# Tuning a nanobody against a DUF4437 domain-containing protein

Target, a DUF4437 domain-containing protein from Pseudomonadota: MKKIISLAILLTLSGTVYSQDNIVSETLINKDKEFTTVMDPIQFANAYGDANSGDYGRFGLFPANFETPSHVHSHGYNAIVIKGTMTNPFNHDQNPPILSPGSFWSVKAGDIHTTACISDIPCEFFVYSNQSFDFDVKK

Starting nanobody, numbered sequentially along its chain: QLQLVESGGGLVQAGGSMRLSCAASGTLDPNWMGWHRQAPGKQRELVAKIIGAIIIYDDSVKGRFTISRDNTKNTVYLQMNSLKVEDTAVYYCAAEVGVRDKEEYWGQGTQVTVSS

Predicted complex (target, then binder):
């Protein structure tokens, strides 16, 4: 005689809603940022996480008068301008908004765009996402 | 201003190789440098360009041509392998300065002729 014991699951997972916060209490003062070249001439300085594998936040640094090629990402991100004047035209927009310090932009996965520093001083921004970063050049 | 001087063109047999050079002089830092070509009766088309470490090739040359840059000499190279008769064209070095008000600079061109 076989008895199959049904697994009664209950589920309630209310505790897990809070439990996996990977943010730690810390500060990073401006002079301690460590910019490294990721894709010349583009540099990043990590704030938290790992852009190669998931959840991240990092400072980006563009030289003055620099524009990326047209590209897409597999995952979106959010960004805030810290220094300099930037643009982020979508779909080859010839007249994109001008992004001064404090401005925000976001990129949806698959949206073709460029990112540019249009000032005569270098541009710095903060970029963050829940998902990893990649860079797929398009024509 | 920025001045571009190409060298290295000429006649080559199909299946052969050739290397083009472009020396840039002046005080401007281009956003990108690269190569275009114009075959007889055709429009000028992009061959390759380099923006820092980012490289873009036209599909027709991918895997056969290699662009590189020597920043110590401010020189850009195009190594062309497995050449085809269809690669016959005048090859132009090009650069772009500025982002908001873009300005293009062009060399005089160098003839590449691939014979069968």
């Amino acid at each position: 005689m076989k008895k199959i014991i049904s697994l009664a699951i209950l589920l309630t997972l209310s505790g897990t809603v809070y439990s996996q916060d990977n943010i730690v209490s810390e500060t990073l003062i401006n002079k301690d940022k460590e910019f490294t070249t990721v894709m010349d001439p583009i540099q990043f300085a990590n704030a938290y996480g790992d852009a190669n594998s998931g959840d991240y936040g990092r400072f980006g640094l563009f030289p003055a008068n620099f524009e990326t090629p047209s590209h897409v990402h597999s995952h979106g991100y959010n960004a805030i301008v810290i220094k300099g004047t930037m643009t982020n035209p979508f779909n080859h927009d010839q007249n994109p908004p001008i992004l001064s310090p404090g401005s925000f932009w976001s990129v949806k996965a698959g949206d073709i765009h460029t990112t540019a520093c249009i000032s005569d001083i270098p541009c710095e921004f903060f970029v963050y996402s829940n998902q990893s970063f990649d860079f797929d050049v398009k024509k | 201003q920025l001045q571009l001087v190409e060298s290295g063109g000429g006649l080559v047999q199909a299946g052969g190789s050739m290397r083009l050079s472009c020396a840039a002089s002046g005080t401007l830092d281009p956003n990108w440098m690269g190569w275009h070509r114009q075959a007889p009766g055709k429009q000028r088309e992009l061959v390759a360009k380099i923006i820092g470490a980012i490289i873009i090739y036209d599909d027709s040359v991918k895997g056969r041509f290699t662009i590189s840059r020597d920043n110590t000499k401010n020189t850009v190279y195009l190594q062309m392998n497995s050449l085809k008769v269809e690669d016959t064209a005048v090859y132009y070095c090009a650069a772009e300065v500025g982002v908001r008000d873009k300005e293009e600079y062009w060399g005089q061109g160098t003839q590449v002729t691939v014979s069968s």

All structures and binding effects here are model predictions, not experimental findings.

## CDR2 and CDR3

Will G52→M/R100→L/K102→Y let the binder engage the target more strongly?

Prediction: No, less strongly. Neither the starting design nor this mutant is placed reliably on the target, so contacts cannot explain the effect of these CDR2 and CDR3 mutations. The starting design is retained.

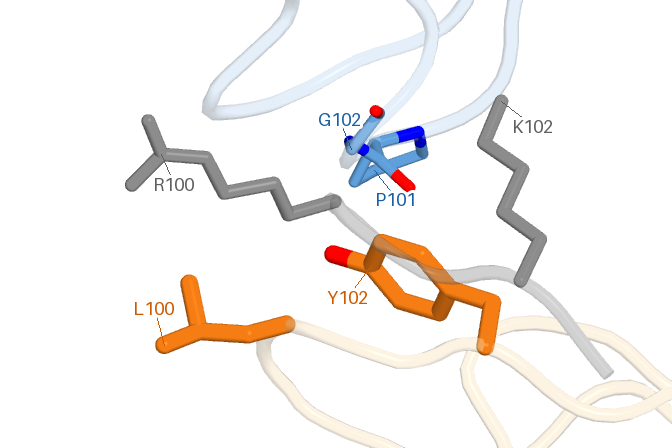
R100→L/K102→Y near target P101 and G102, with the old binder laid onto the new pose, old side chains gray, new ones orange and target residues blue. The close-ups each come from a single predicted structure, whose polar contacts are dashed; only those that persist from model to model count as bonds in the text.

Is G52→E, in CDR2, likely to gain or lose affinity?

Prediction: Likely to lose affinity. Glutamate adds bulk and charge where there was no side chain, but the binding mode remains too uncertain to show which matters. Glycine stays.

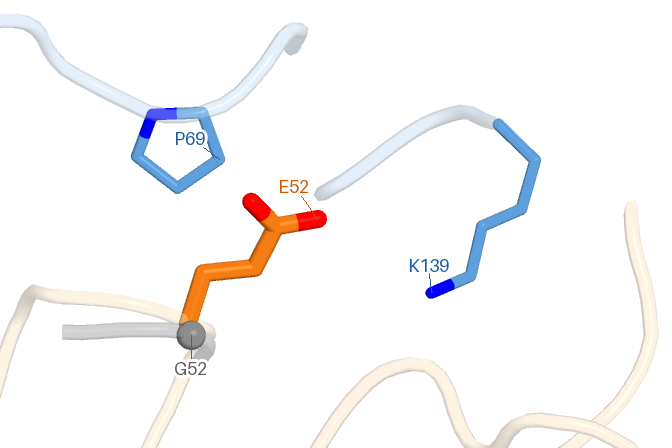
G52→E near target P69 and K139, with the old binder laid onto the new pose.

Does the neighbouring A53→G gain or lose affinity compared with the best design so far?

Prediction: It gains affinity. The binder now adopts a credible pose, with the backbone of its G53 hydrogen-bonded to that of target D40. Removing the methyl group may let CDR2 approach more closely or bend more freely. The mutation is carried forward.

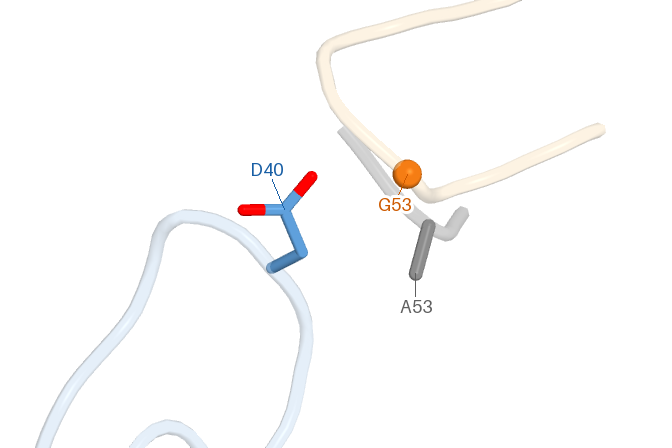
A53→G beside target D40.

Could R100→L, in CDR3, cost the binder some of its grip?

Prediction: Yes, the grip loosens sharply. Binder R100 rests against target I118, whereas the leucine mutant has no dependable pose. Leucine might seem a natural partner for isoleucine, but arginine's reach or charge may matter more. Arginine stays.

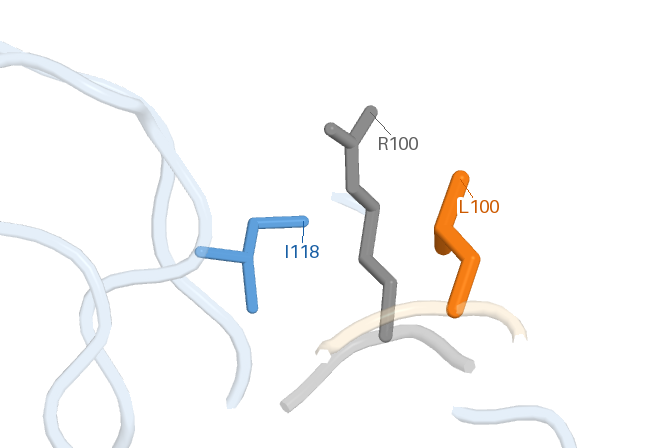
R100→L near target I118, laid onto the earlier design's pose.

## CDR1, CDR2 and the surface around target P69

Will N31→Y, in CDR1, make the binder hold the target more strongly?

Prediction: No, less strongly. The asparagine only grazes target N65, F66 and E67, and with tyrosine the binder's placement becomes uncertain. A large ring may be hard to accommodate beside this loop. The mutant is dropped.

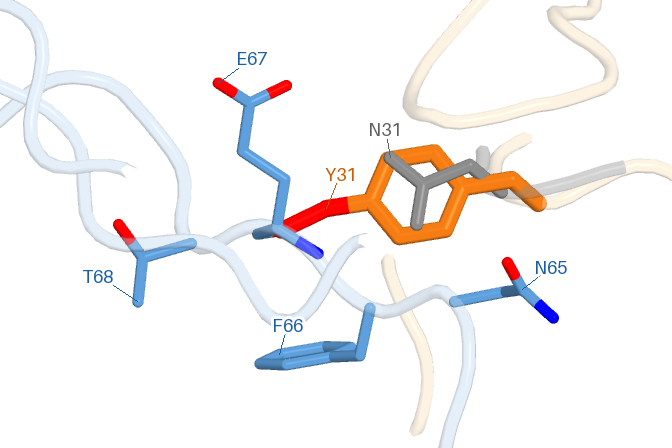
N31→Y beside target N65, F66, E67 and T68.

Is affinity likely to rise or fall with I56→V, in CDR2?

Prediction: Likely to rise. Isoleucine lies against target V137, while the shorter valine meets target P69. Binder I54 also gains contact with target M39, and binder D58 with target K139. Trimming one carbon may let CDR2 settle better while keeping this position hydrophobic. V56 is kept.

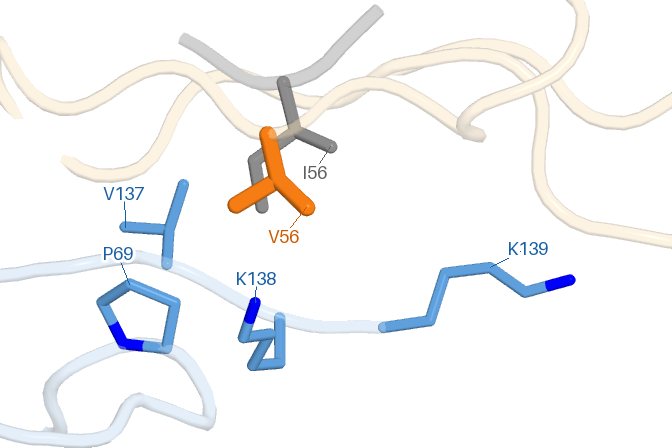
I56→V among target P69, V137, K138 and K139.

Does I54→N, also in CDR2, gain or lose affinity?

Prediction: It loses a great deal of affinity. Binder I54 nestles against target M39, P69 and F135, and the mutant has no convincing pose. A polar amide is probably a poor substitute among these nonpolar side chains. Isoleucine stays.

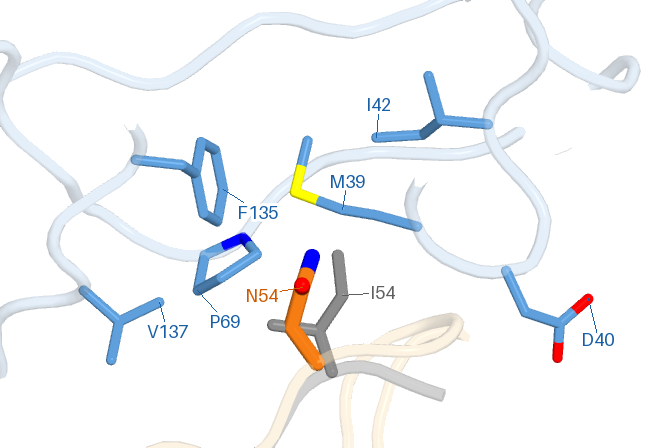
I54→N near target M39, I42, P69 and F135, laid onto the earlier design's pose.

Could I51→D/G52→E/R100→Y weaken the binder's grip?

Prediction: Yes, severely. Beforehand, binder I51 leans on target F66 and P69, while binder G52 skims target D40 and P41, and binder R100 brushes target I118. The mutant cannot be placed reliably and is discarded. Two new carboxylates near a nonpolar patch and an aspartate are plausibly unfavourable, though no single mutation can be blamed.

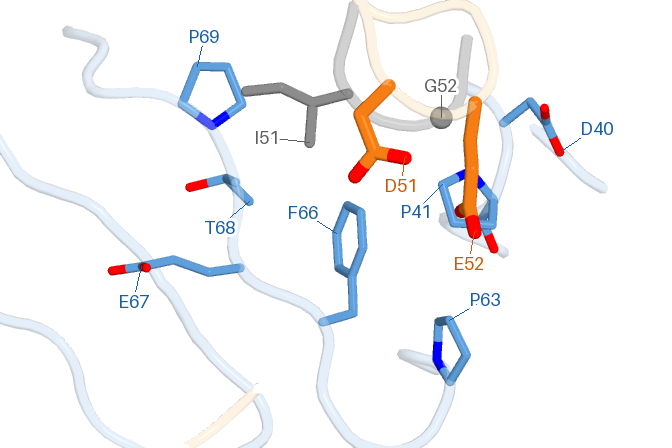
I51→D/G52→E near target D40, P41, F66 and P69, laid onto the earlier design's pose.

Will G52→V let the binder engage more strongly?

Prediction: No, much less strongly. Valine presses against target D40 and P41, which glycine hardly reaches, and binder W32 gains contact with target P69. However, binder I51 loses target P69 and binder I54 loses target F135. Added bulk seems to shift these CDR2 neighbours, so a new local contact need not be a net gain. Glycine stays.

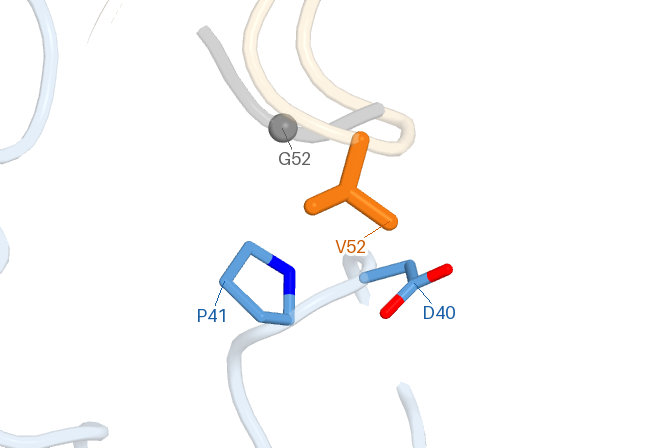
G52→V beside target D40 and P41.

## CDR1 and the loop carrying target E67

Is the CDR1 mutant L28→G likely to gain or lose affinity?

Prediction: Likely to gain affinity. Neither residue makes lasting contact with the target, but binder N31 now hydrogen-bonds to the backbone of target E67. The benefit is probably indirect, with glycine allowing CDR1 to rearrange. G28 is carried forward.

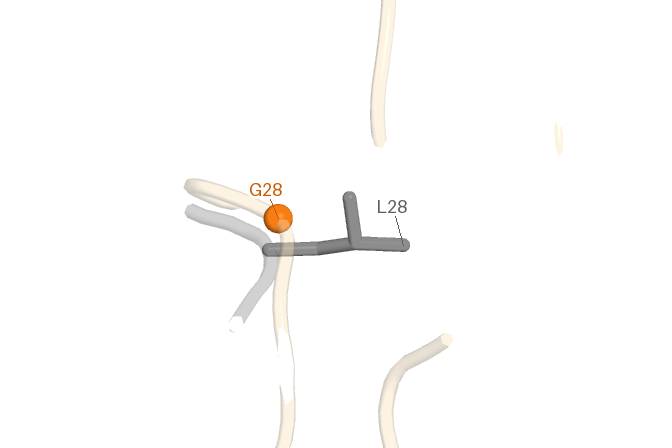
L28→G, with no target residue close enough to be drawn.

Does N31→G/I51→Y/D101→N gain or lose affinity relative to the best design so far?

Prediction: It gains affinity. Binder Y51 lies against target P41 and F66, where isoleucine met F66 and P69; aromatic rings generally pair well with proline and phenylalanine. Binder position 31 gives up its hydrogen bond to the backbone of target E67, but binder W32 forms one and also contacts target P69. Position 101 in CDR3 has no persistent contact before or after.

Meanwhile, binder I54 trades target F135 for I42. Target E67 loses both a salt bridge with binder K102 and a potentially repulsive approach to binder E96. All three mutations are kept, although their contributions cannot be separated.

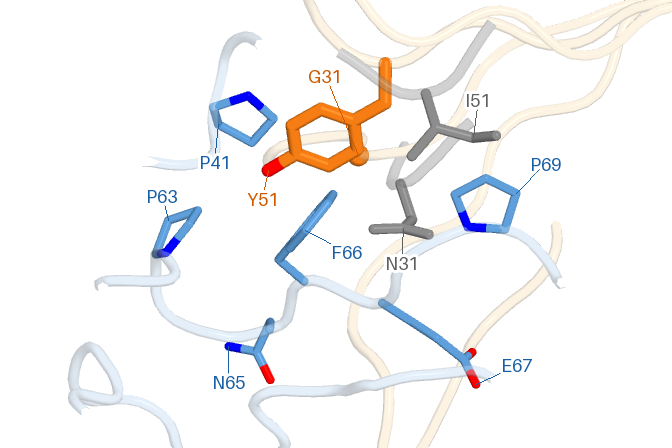
N31→G/I51→Y near target P41, F66, E67 and P69.

## CDR2 and CDR3 around target N65 and F66

Could Y51→W/G98→T/R100→K cost the binder some grip?

Prediction: Yes, the grip loosens greatly. Binder W51 retains target P41 and F66 and adds N65. In CDR3, T98 sits against target N65, which glycine only grazed, while K100 keeps little of arginine's contact with target I118. Crowding or reduced CDR3 packing could be responsible, but this mutant cannot distinguish them. It is dropped.

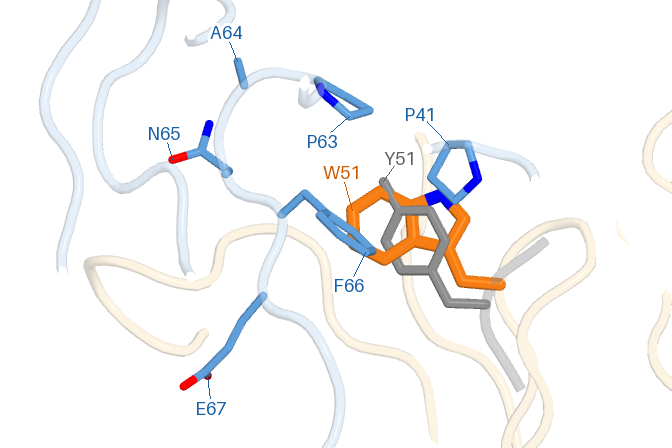
Y51→W in the triple mutant, near target P41, N65 and F66.

Will Y51→W alone let the binder engage more strongly?

Prediction: No, about as strongly. Tryptophan keeps target F66 and exchanges P41 for N65 and E67. Target E67 regains its salt bridge with binder K102 and its proximity to binder E96, and its hydrogen bond with binder W32 gives way to packing. Binder V99 loses target I118.

These changes appear to balance, and Y51 stays. The preceding mutant's loss therefore probably involves G98→T, R100→K or the combination of mutations.

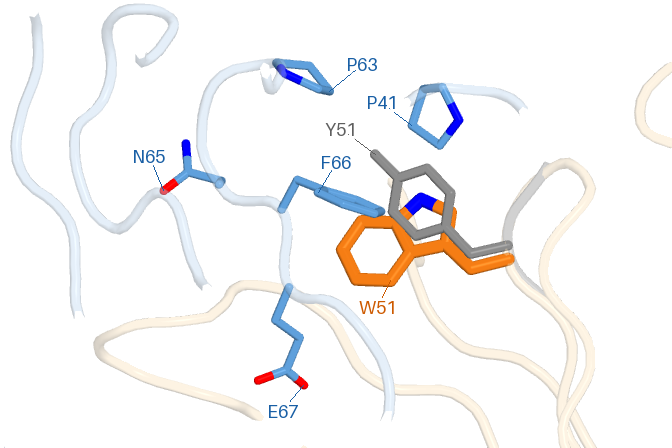
Y51→W beside target P41, N65, F66 and E67.

Is I54→W/D58→M/V99→S likely to raise or lower affinity?

Prediction: Likely to lower it greatly. Binder W54 keeps isoleucine's partners, target M39, I42, F66 and P69, and adds T68, F135 and V137. But binder M58 forfeits aspartate's salt bridge with target K139, and binder V56 loses target V137. In CDR3, the small, polar S99 retains target N65 and I118 but loses F66 and E67. These losses may outweigh the added contacts, or tryptophan may itself crowd the site. None of the three is kept.

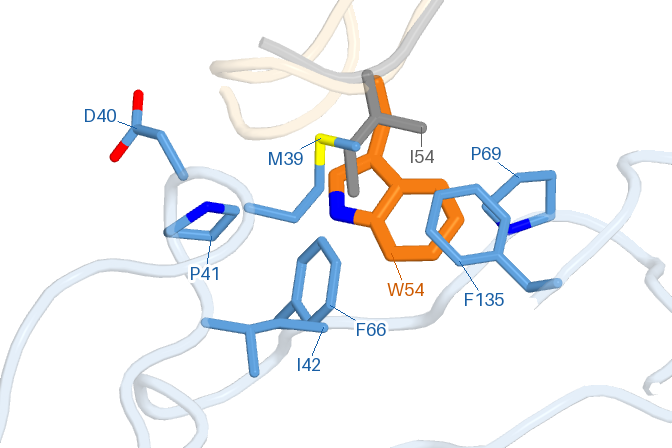
I54→W among target M39, I42, F66, P69 and F135.

Does G98→F, in CDR3, gain or lose affinity?

Prediction: It loses affinity by a wide margin. Glycine brushes target N65, and even the large ring only skims target N65 and D120. Binder V99 loses target I118, but that also happens with Y51→W at no clear cost, so contacts do not fully explain the result. The loop may need glycine's flexibility or small size. G98 stays.

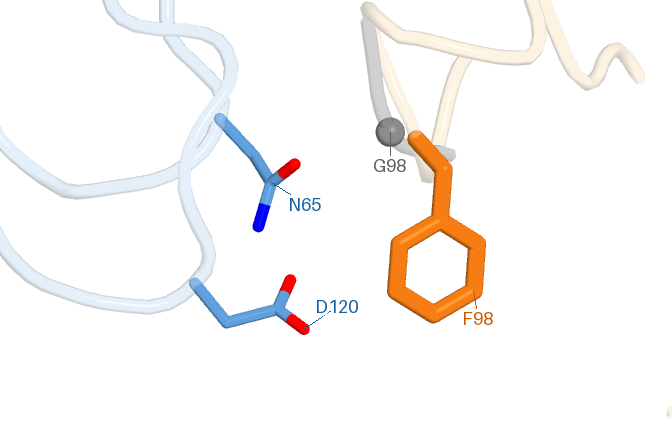
G98→F near target N65 and D120.

Could Y51→A loosen the binder's grip?

Prediction: Yes, drastically. Tyrosine's packing against target P41 and F66 shrinks to glancing contacts with those residues and D40. An extra hydrogen bond from the backbone of binder G53 to target D40 does not compensate. Since tryptophan is tolerated, this position probably needs a large packing surface. Tyrosine stays.

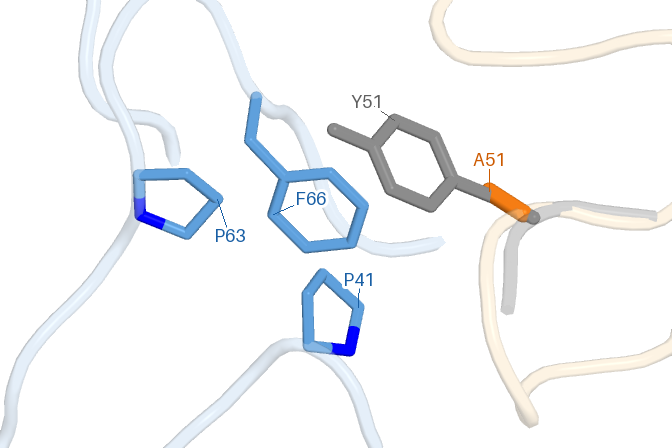
Y51→A beside target P41, P63 and F66.

## The whole interface

The best design overall carries L28→G/N31→G/I51→Y/A53→G/I56→V/D101→N. It is predicted to bind far better than the starting design, with moderate confidence in the modelled interface.

Final sequence: QLQLVESGGGLVQAGGSMRLSCAASGTGDPGWMGWHRQAPGKQRELVAKIYGGIIVYDDSVKGRFTISRDNTKNTVYLQMNSLKVEDTAVYYCAAEVGVRNKEEYWGQGTQVTVSS

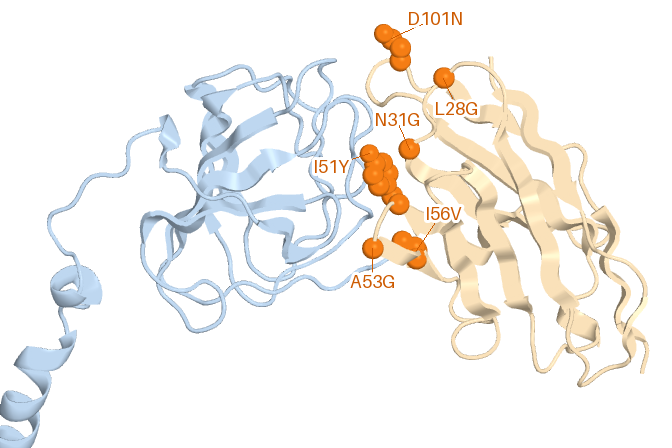
The final complex, with the target pale blue, the binder pale orange and side chains that differ from the start as orange spheres.

The predictions favor a binder whose CDR2 covers the target's nonpolar surface. That means a large aromatic at position 51 against target P41 and F66, isoleucine at 54 against target M39, I42, F66 and P69, and a compact valine at 56 against target P69 and V137. Polar contacts complete the fit: binder G53 pairs with the backbone of target D40, and binder D58 forms a salt bridge with target K139.

In CDR1, they favor glycine at 28, alongside a W32 that reaches target P69 and the backbone of target E67. In CDR3, the preferred design lays the hydrophobic V99 across target N65, F66, E67 and I118, with the binder's long R100 also on I118.

They argue against adding side chains at binder G52 or G98, shrinking position 51 to alanine, putting a polar amide at 54 or tyrosine at 31, and replacing R100 with leucine.